Researcher: This site mixes an exposed strand edge with aromatic and charged side chains, so a binder must satisfy backbone hydrogen bonds, greasy surfaces and charges together. The target is an SCP domain-containing protein from Flavobacteriaceae, possibly just one domain of it.

The target sequence is: MKTSLIKYFCAFVLLCTVFSCSKDDDNNTITETPSEVSITDEILKLVNEYRQTKGLEALAKNTTAEQLAADHTRYMISKGNINHDNFDTKFDTLREKENATGMAENVASFYPDARSVVDGWINSEGHRKNIEGNYTHTGIAAIKDESGRYYYTQIFYR

The starting 87-residue minibinder is: MKKKLKIIMPKANSADDGETAMQYEAPNGLRVRLFQDDNNVELTIVEDDGSDDDDLEALLEEIYDYLSPEDAAKAKAKVEEALKKLQ

Structure prediction before any mutation:
């Protein structure tokens, strides 16, 4: 078993009873906005704050990367696990539409909020190196499964 | 004609759940991809005809920066051996 605080970190324990009640939801998309700031905007803010502490330039949002992240997040929900499937195809799309020359991808599930998933990624060396990578743009998705649990994808490109 | 080379090797230290997924590309269709998990490093090189050795070296140097020094040295040796066999 892995040191999998990132994959299955038990924010579930905190809020499992509350999350089970989201039965009539609308299959949450990246366009769903919580109260005043969307969870994906909050993730971007936290990632860029972290990058600033490392002397790195902020990542800019990109609509193509956001759509790829959303599609992959829905794909992972349909599979019931996180993965990096179809990585080559996602890169091909970014190369074609954005002239990308590099791509990276962080995934996670079951973290209840932006702070927890970003902390989880930063505490994992492989995911942290992507956040610190030489990228210029990013796209983020956070989508709940049928049980109300979040799946996340962040795509980076340059 | 594209050529693919894939190298899978165990990590020297698997204490971190250290999943990584990233890929870089040079203009001539050369691609270098790194996946790693708790146990393994997987490096994939895809080349088109007439790929430039200088471009490959540059992309690999960026990829090796994602790895520990020990894993980078092992990956470099395995890539060199594999490319020699493709000649």

Modeller: Every structure and outcome here is computed, and none is measured. The binder's second strand pairs with the target's strand edge, its third strand faces a target helix, and its own helix lies alongside. Each round is compared with the template, the best design so far.

Researcher: Do the mutations D17Y, E19Q, F35H and D38Q together leave predicted binding unchanged?

Modeller: No, it falls sharply. Binder loop residues Asp17 and Glu19 start with hydrogen bonds to target Ser124 and His127, binder Phe35 rests on target Phe87, and binder Asp38 has no steady contact. The variant cannot be placed with confidence, and no single mutation can be blamed.

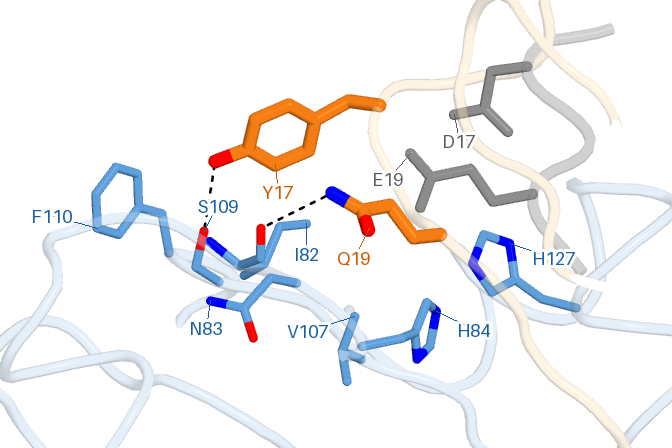
E19Q and D17Y near target His84 and His127, with old side chains gray, new ones orange and target residues blue. Here and below, any dashes link polar atoms that lie close in one sampled model; the text goes by what most predictions agree on, which may be fewer bonds.

Researcher: Would ordering Y66D be expected to give me a better binder?

Modeller: No, a worse one. Tyr66, on the binder's helix, lies against target Lys129 and hydrogen-bonds to it, Asn130 and Tyr135. Aspartate keeps only the packing on Lys129, and is probably too short to span this patch.

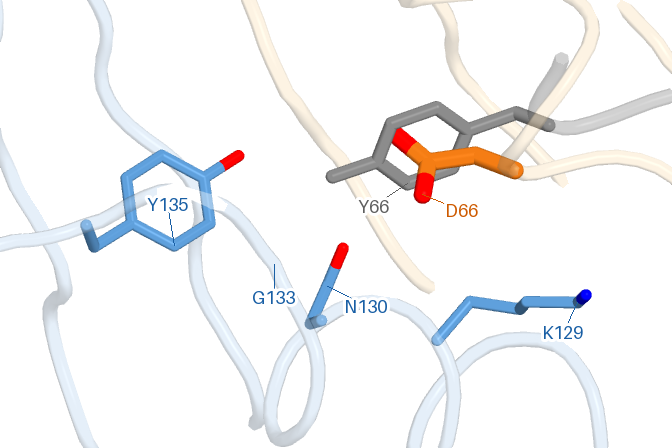
Y66D beside target Lys129, Asn130 and Tyr135.

Researcher: How does Q23M affect the computed thermodynamic favourability of binding?

Modeller: It goes up. Methionine keeps this strand position's backbone bond to target Met103 and its packing on Phe87 and Phe91, and also reaches Asp88. Binder Arg31 now settles against Phe91. A flexible, nonpolar chain plausibly suits these rings better than an amide. Q23M enters the template.

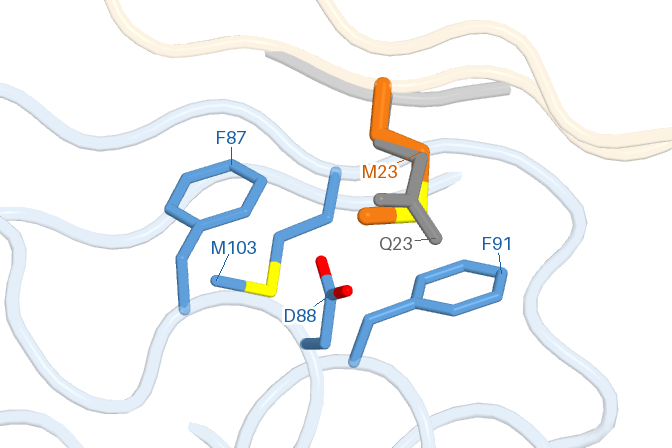
Q23M with target Phe87, Asp88, Phe91 and Met103.

Researcher: Choose a predicted label for E19M: beneficial, detrimental or neutral.

Modeller: Neutral. In this template, binder Glu19 only grazes target His84 and His127. Methionine makes backbone hydrogen bonds to both and leans on Ile82, but the extra contact brings no clear advantage, so Glu19 stays.

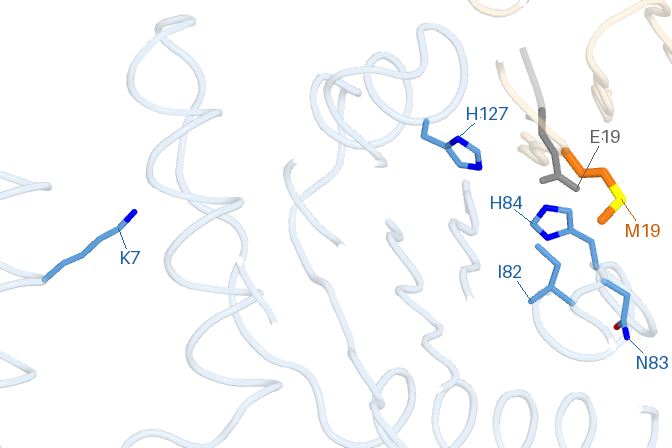
E19M near target Ile82, His84 and His127.

Researcher: Say we engineered in E19D, M22F, E25D and D65V. Predicted gain, loss or no real change?

Modeller: A large loss, which the contacts don't explain. Binder Phe22 still meets target Ala104, and binder Asp25 keeps the salt bridge to target Arg95. The binder's Asp19 and Val65 make backbone hydrogen bonds to target His84 and Lys129 respectively, while its Asp17 leaves target Ser124.

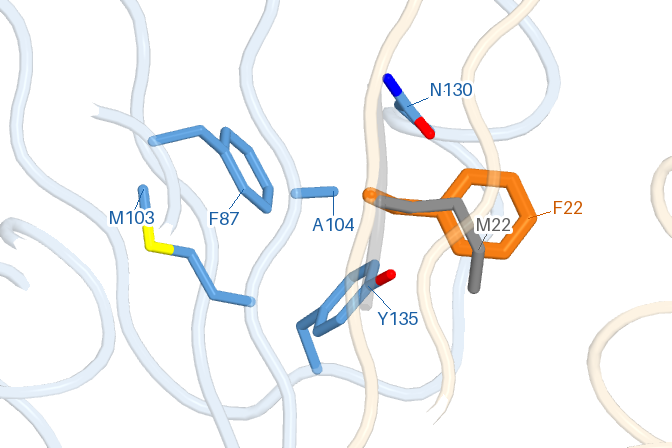
M22F near target Ala104, Asn130 and Tyr135.

Researcher: Does Y24F leave modelled binding unchanged?

Modeller: No, it goes up. Either ring on this binder strand lies against target Gly102, Tyr135 and Arg158, so the hydroxyl seems dispensable and may be costly to bury. Binder Tyr66 also trades its hydrogen bond with target Tyr135 for one to the Asn134 backbone, and touches Gly133. Y24F is carried forward.

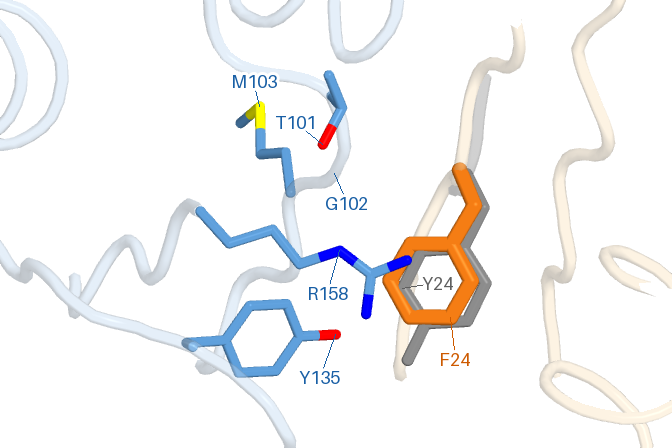
Y24F against target Gly102, Tyr135 and Arg158.

Researcher: Would ordering M22T with M23H give me a better binder, by prediction?

Modeller: No, a worse one. Binder position 22 swaps packing on target Ala104 for a hydrogen bond to Asn130. Binder His23 still meets the target's phenylalanines but loses Asp88, the pose shifts, and binder Arg31 leaves Phe91. Added polarity may hurt here, though this round cannot separate the mutations.

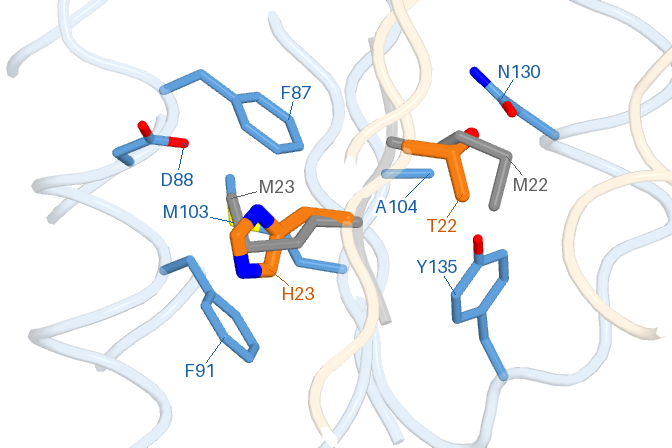
M22T and M23H near target Phe87, Phe91, Ala104 and Asn130.

Researcher: What does E25Y do to the predicted favourability of binding?

Modeller: It goes down. Glu25, on the binder's pairing strand, forms a salt bridge with target Arg95. Tyrosine keeps the backbone bond to Thr101 and lies against Phe91 and Arg95, but packing apparently cannot replace the charge pair. Binder Arg31 also comes off Phe91.

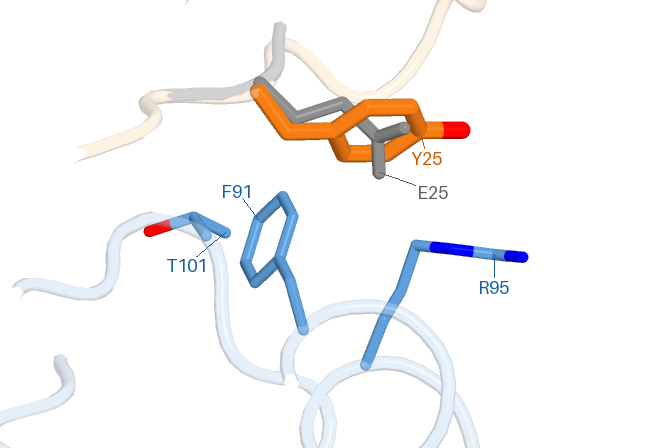
E25Y with target Phe91, Arg95 and Thr101.

Researcher: Is T20V predicted to be beneficial, detrimental or neutral?

Modeller: Neutral. Binder Thr20, early in that strand, touches target Gly126 and His127. Valine touches only Gly126, and the preceding binder loop loses backbone hydrogen bonds while Glu19 finds another bond to target His84. The similar shape may be enough. The template keeps threonine.

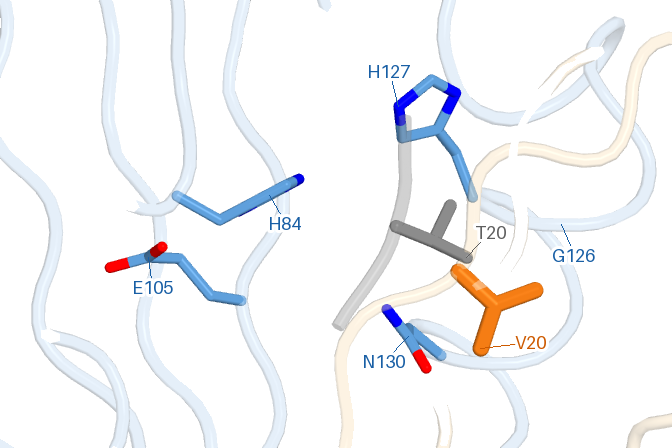
T20V beside target Gly126 and His127.

Researcher: Say we engineered in E62H. Is a gain, a loss or no real change expected?

Modeller: A large loss. Glu62, on the binder's helix, forms a salt bridge with target Arg158, whereas histidine hardly reaches it. Losing the negative charge is the likely cause, and binder Tyr66 regaining its bond to target Tyr135 does not compensate.

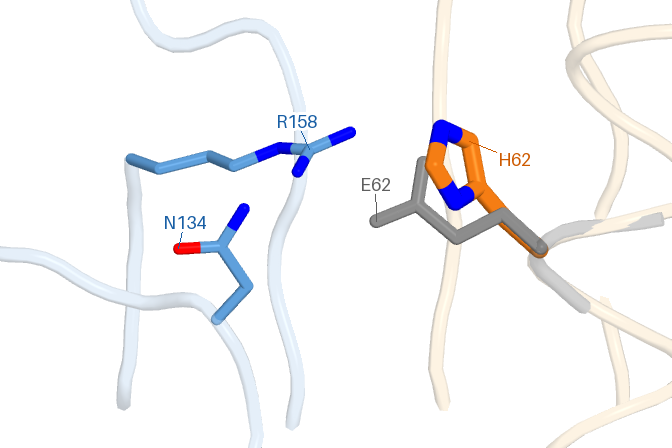
E62H near target Asn134 and Arg158.

Researcher: Does E19L leave computed binding unchanged?

Modeller: Yes, essentially unchanged. Binder Glu19 by now makes backbone hydrogen bonds to target His84 and His127. Leucine keeps them and adds contact with Ile82. As with methionine, covering Ile82 seems to earn little, and the mutation is not kept.

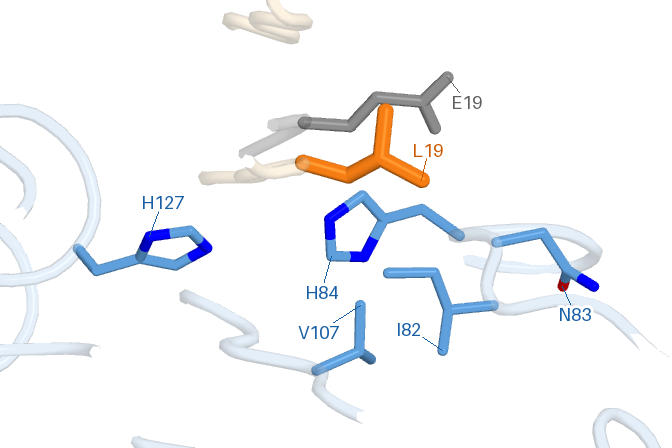
E19L near target Ile82, His84 and His127.

Researcher: Would ordering R33E get me a better predicted binder?

Modeller: No, a worse one. Arg33, on the binder's third strand, rests on target Phe87 and pairs with Asp88. Glutamate loses both and puts a negative charge near Asp88, probably repelling it. Binder Arg31 also loses target Phe91 and its salt bridge to Asp92.

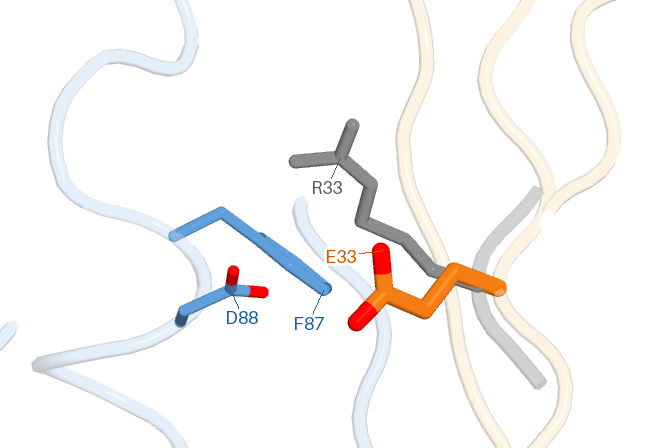
R33E facing target Phe87 and Asp88.

Researcher: How do R33K and D53E together affect the modelled favourability of binding?

Modeller: It goes up. Lysine preserves the packing on target Phe87 and the salt bridge to Asp88, while binder Met23 stops touching Asp88. Position 53, on the binder's helix, has no steady target contact before or after. The contacts don't explain the gain, and neither mutation can claim it alone. Both join the template.

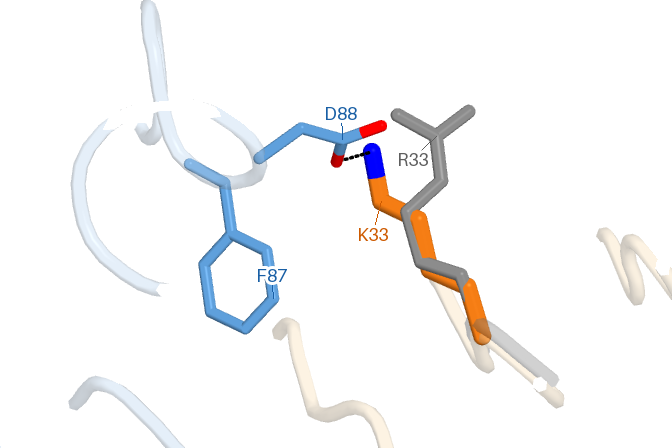
R33K facing target Phe87 and Asp88.

Researcher: Which predicted label fits S14P, M22L, F24L and N28G together: beneficial, detrimental or neutral?

Modeller: Beneficial. Binder Leu22 keeps the contact with target Ala104, while binder Leu24 only brushes Thr101, Gly102 and Arg158, so a ring there appears unnecessary. Binder Glu25 gains packing on target Thr101, and binder Tyr66 switches back to target Tyr135. Positions 14 and 28 lie in binder loops without steady target contact, where proline might stiffen the chain and glycine ease a turn. The credit cannot be divided, and all four are kept.

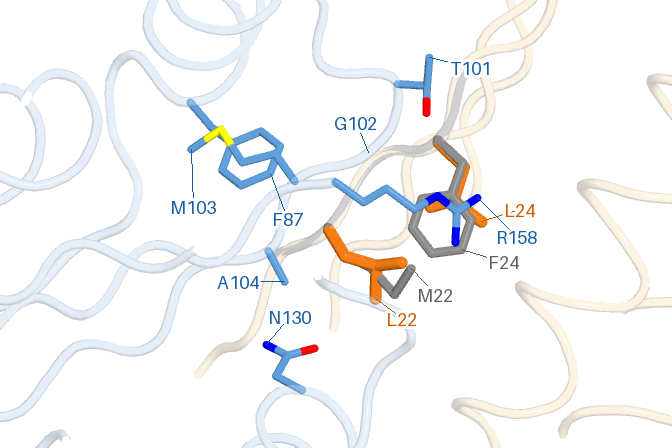
M22L and F24L near target Thr101, Gly102, Ala104 and Arg158.

Researcher: Say we engineered in L22I and E62K. What is the prediction: gain, loss or no real change?

Modeller: A large loss. Binder Ile22 touches target Asn130 instead of Ala104, and binder Lys62 replaces the salt bridge with a positive charge close to target Arg158. Repulsion would fit the E62H result, but isoleucine may contribute too.

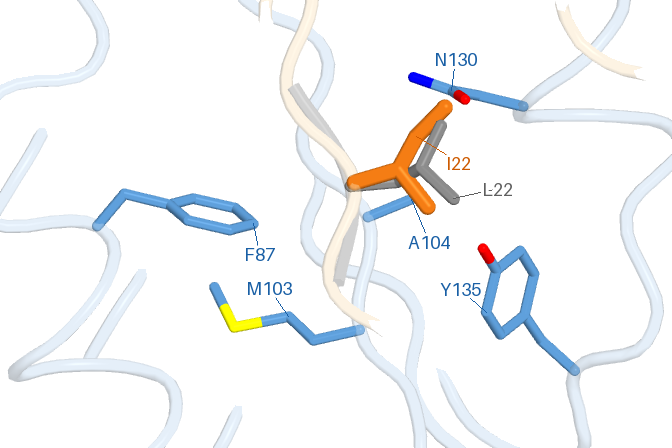
L22I near target Ala104, Asn130 and Tyr135.

Researcher: Do D17P and E62Y leave predicted binding unchanged?

Modeller: No, it goes down. Binder position 17 moves from target Ser124 to Glu125, bringing binder Asp16 near that like charge, and binder Glu19 loses its backbone bonds to target His84 and His127. Binder Tyr62 gives up the Arg158 salt bridge and merely skims the target loop from Gly133 to Tyr135. Either mutation could be responsible.

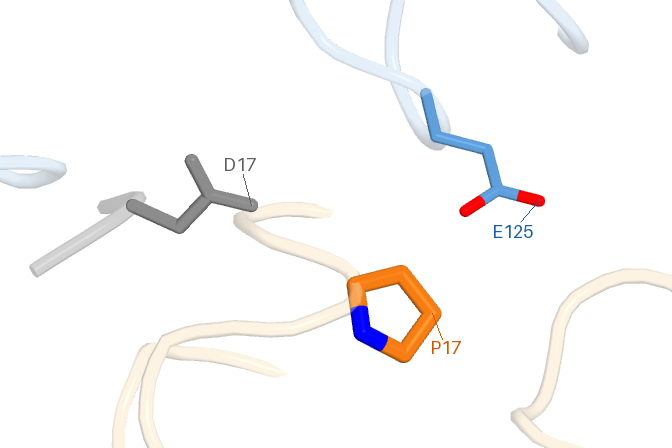
D17P near target Glu125, with the old binder laid onto the new pose.

Researcher: Would ordering M23H alone be expected to improve on the template?

Modeller: No, it is predicted to be far worse. Histidine retains methionine's contacts with target Phe87, Phe91 and Met103, but its neighbours suffer. Binder Arg31 loses target Phe91 and Asp92, and binder Lys33 comes off Phe87. The rigid, polar ring probably disturbs this cluster in a way that neither glutamine nor methionine does.

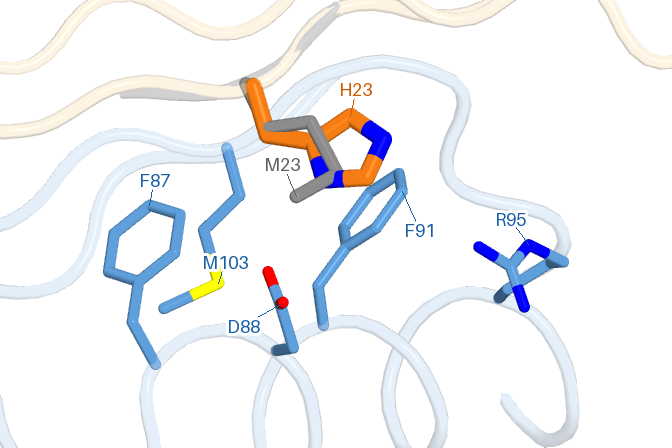
M23H among target Phe87, Asp88, Phe91 and Met103.

Researcher: Which design is best overall?

Modeller: The template carrying S14P, M22L, Q23M, Y24L, N28G, R33K and D53E. It is predicted to bind far better than the start, with a confidently modelled interface.

Its sequence is: MKKKLKIIMPKANPADDGETALMLEAPGGLRVKLFQDDNNVELTIVEDDGSDEDDLEALLEEIYDYLSPEDAAKAKAKVEEALKKLQ

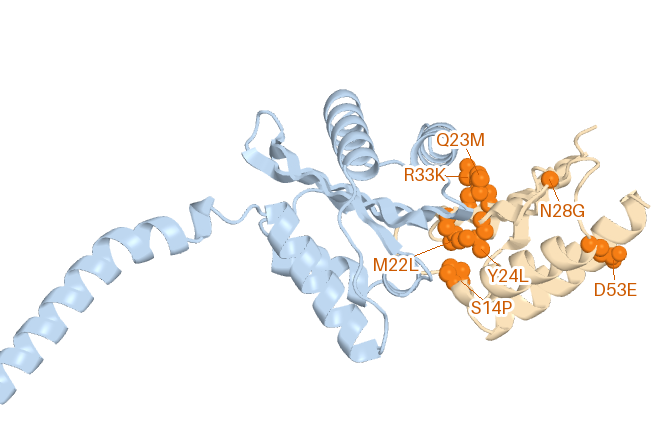
The final complex, target pale blue and binder pale orange, with side chains that differ from the start as orange spheres.

Researcher: What does this target want from a binder?

Modeller: The predictions favour a paired strand, with binder Ala21, Met23 and Glu25 making backbone bonds to target Glu105, Met103 and Thr101. Position 23 does best with flexible, nonpolar methionine against target Phe87 and Phe91. Leucine at 22 and 24 belongs to the best design, though neither is tested alone, and phenylalanine beats tyrosine at 24.

Around that strand, they favour complementary charges: binder Glu25 for target Arg95, Glu62 for Arg158, Arg31 for Asp92, and lysine or arginine at 33 for Asp88. Binder Tyr66 supplies reach across target Lys129 and Tyr135.

They argue against histidine at 23, aspartate at 66, an acid at 33, and giving up the negative charge at 25 or 62. Making binder position 19 or 20 greasier brings no predicted benefit.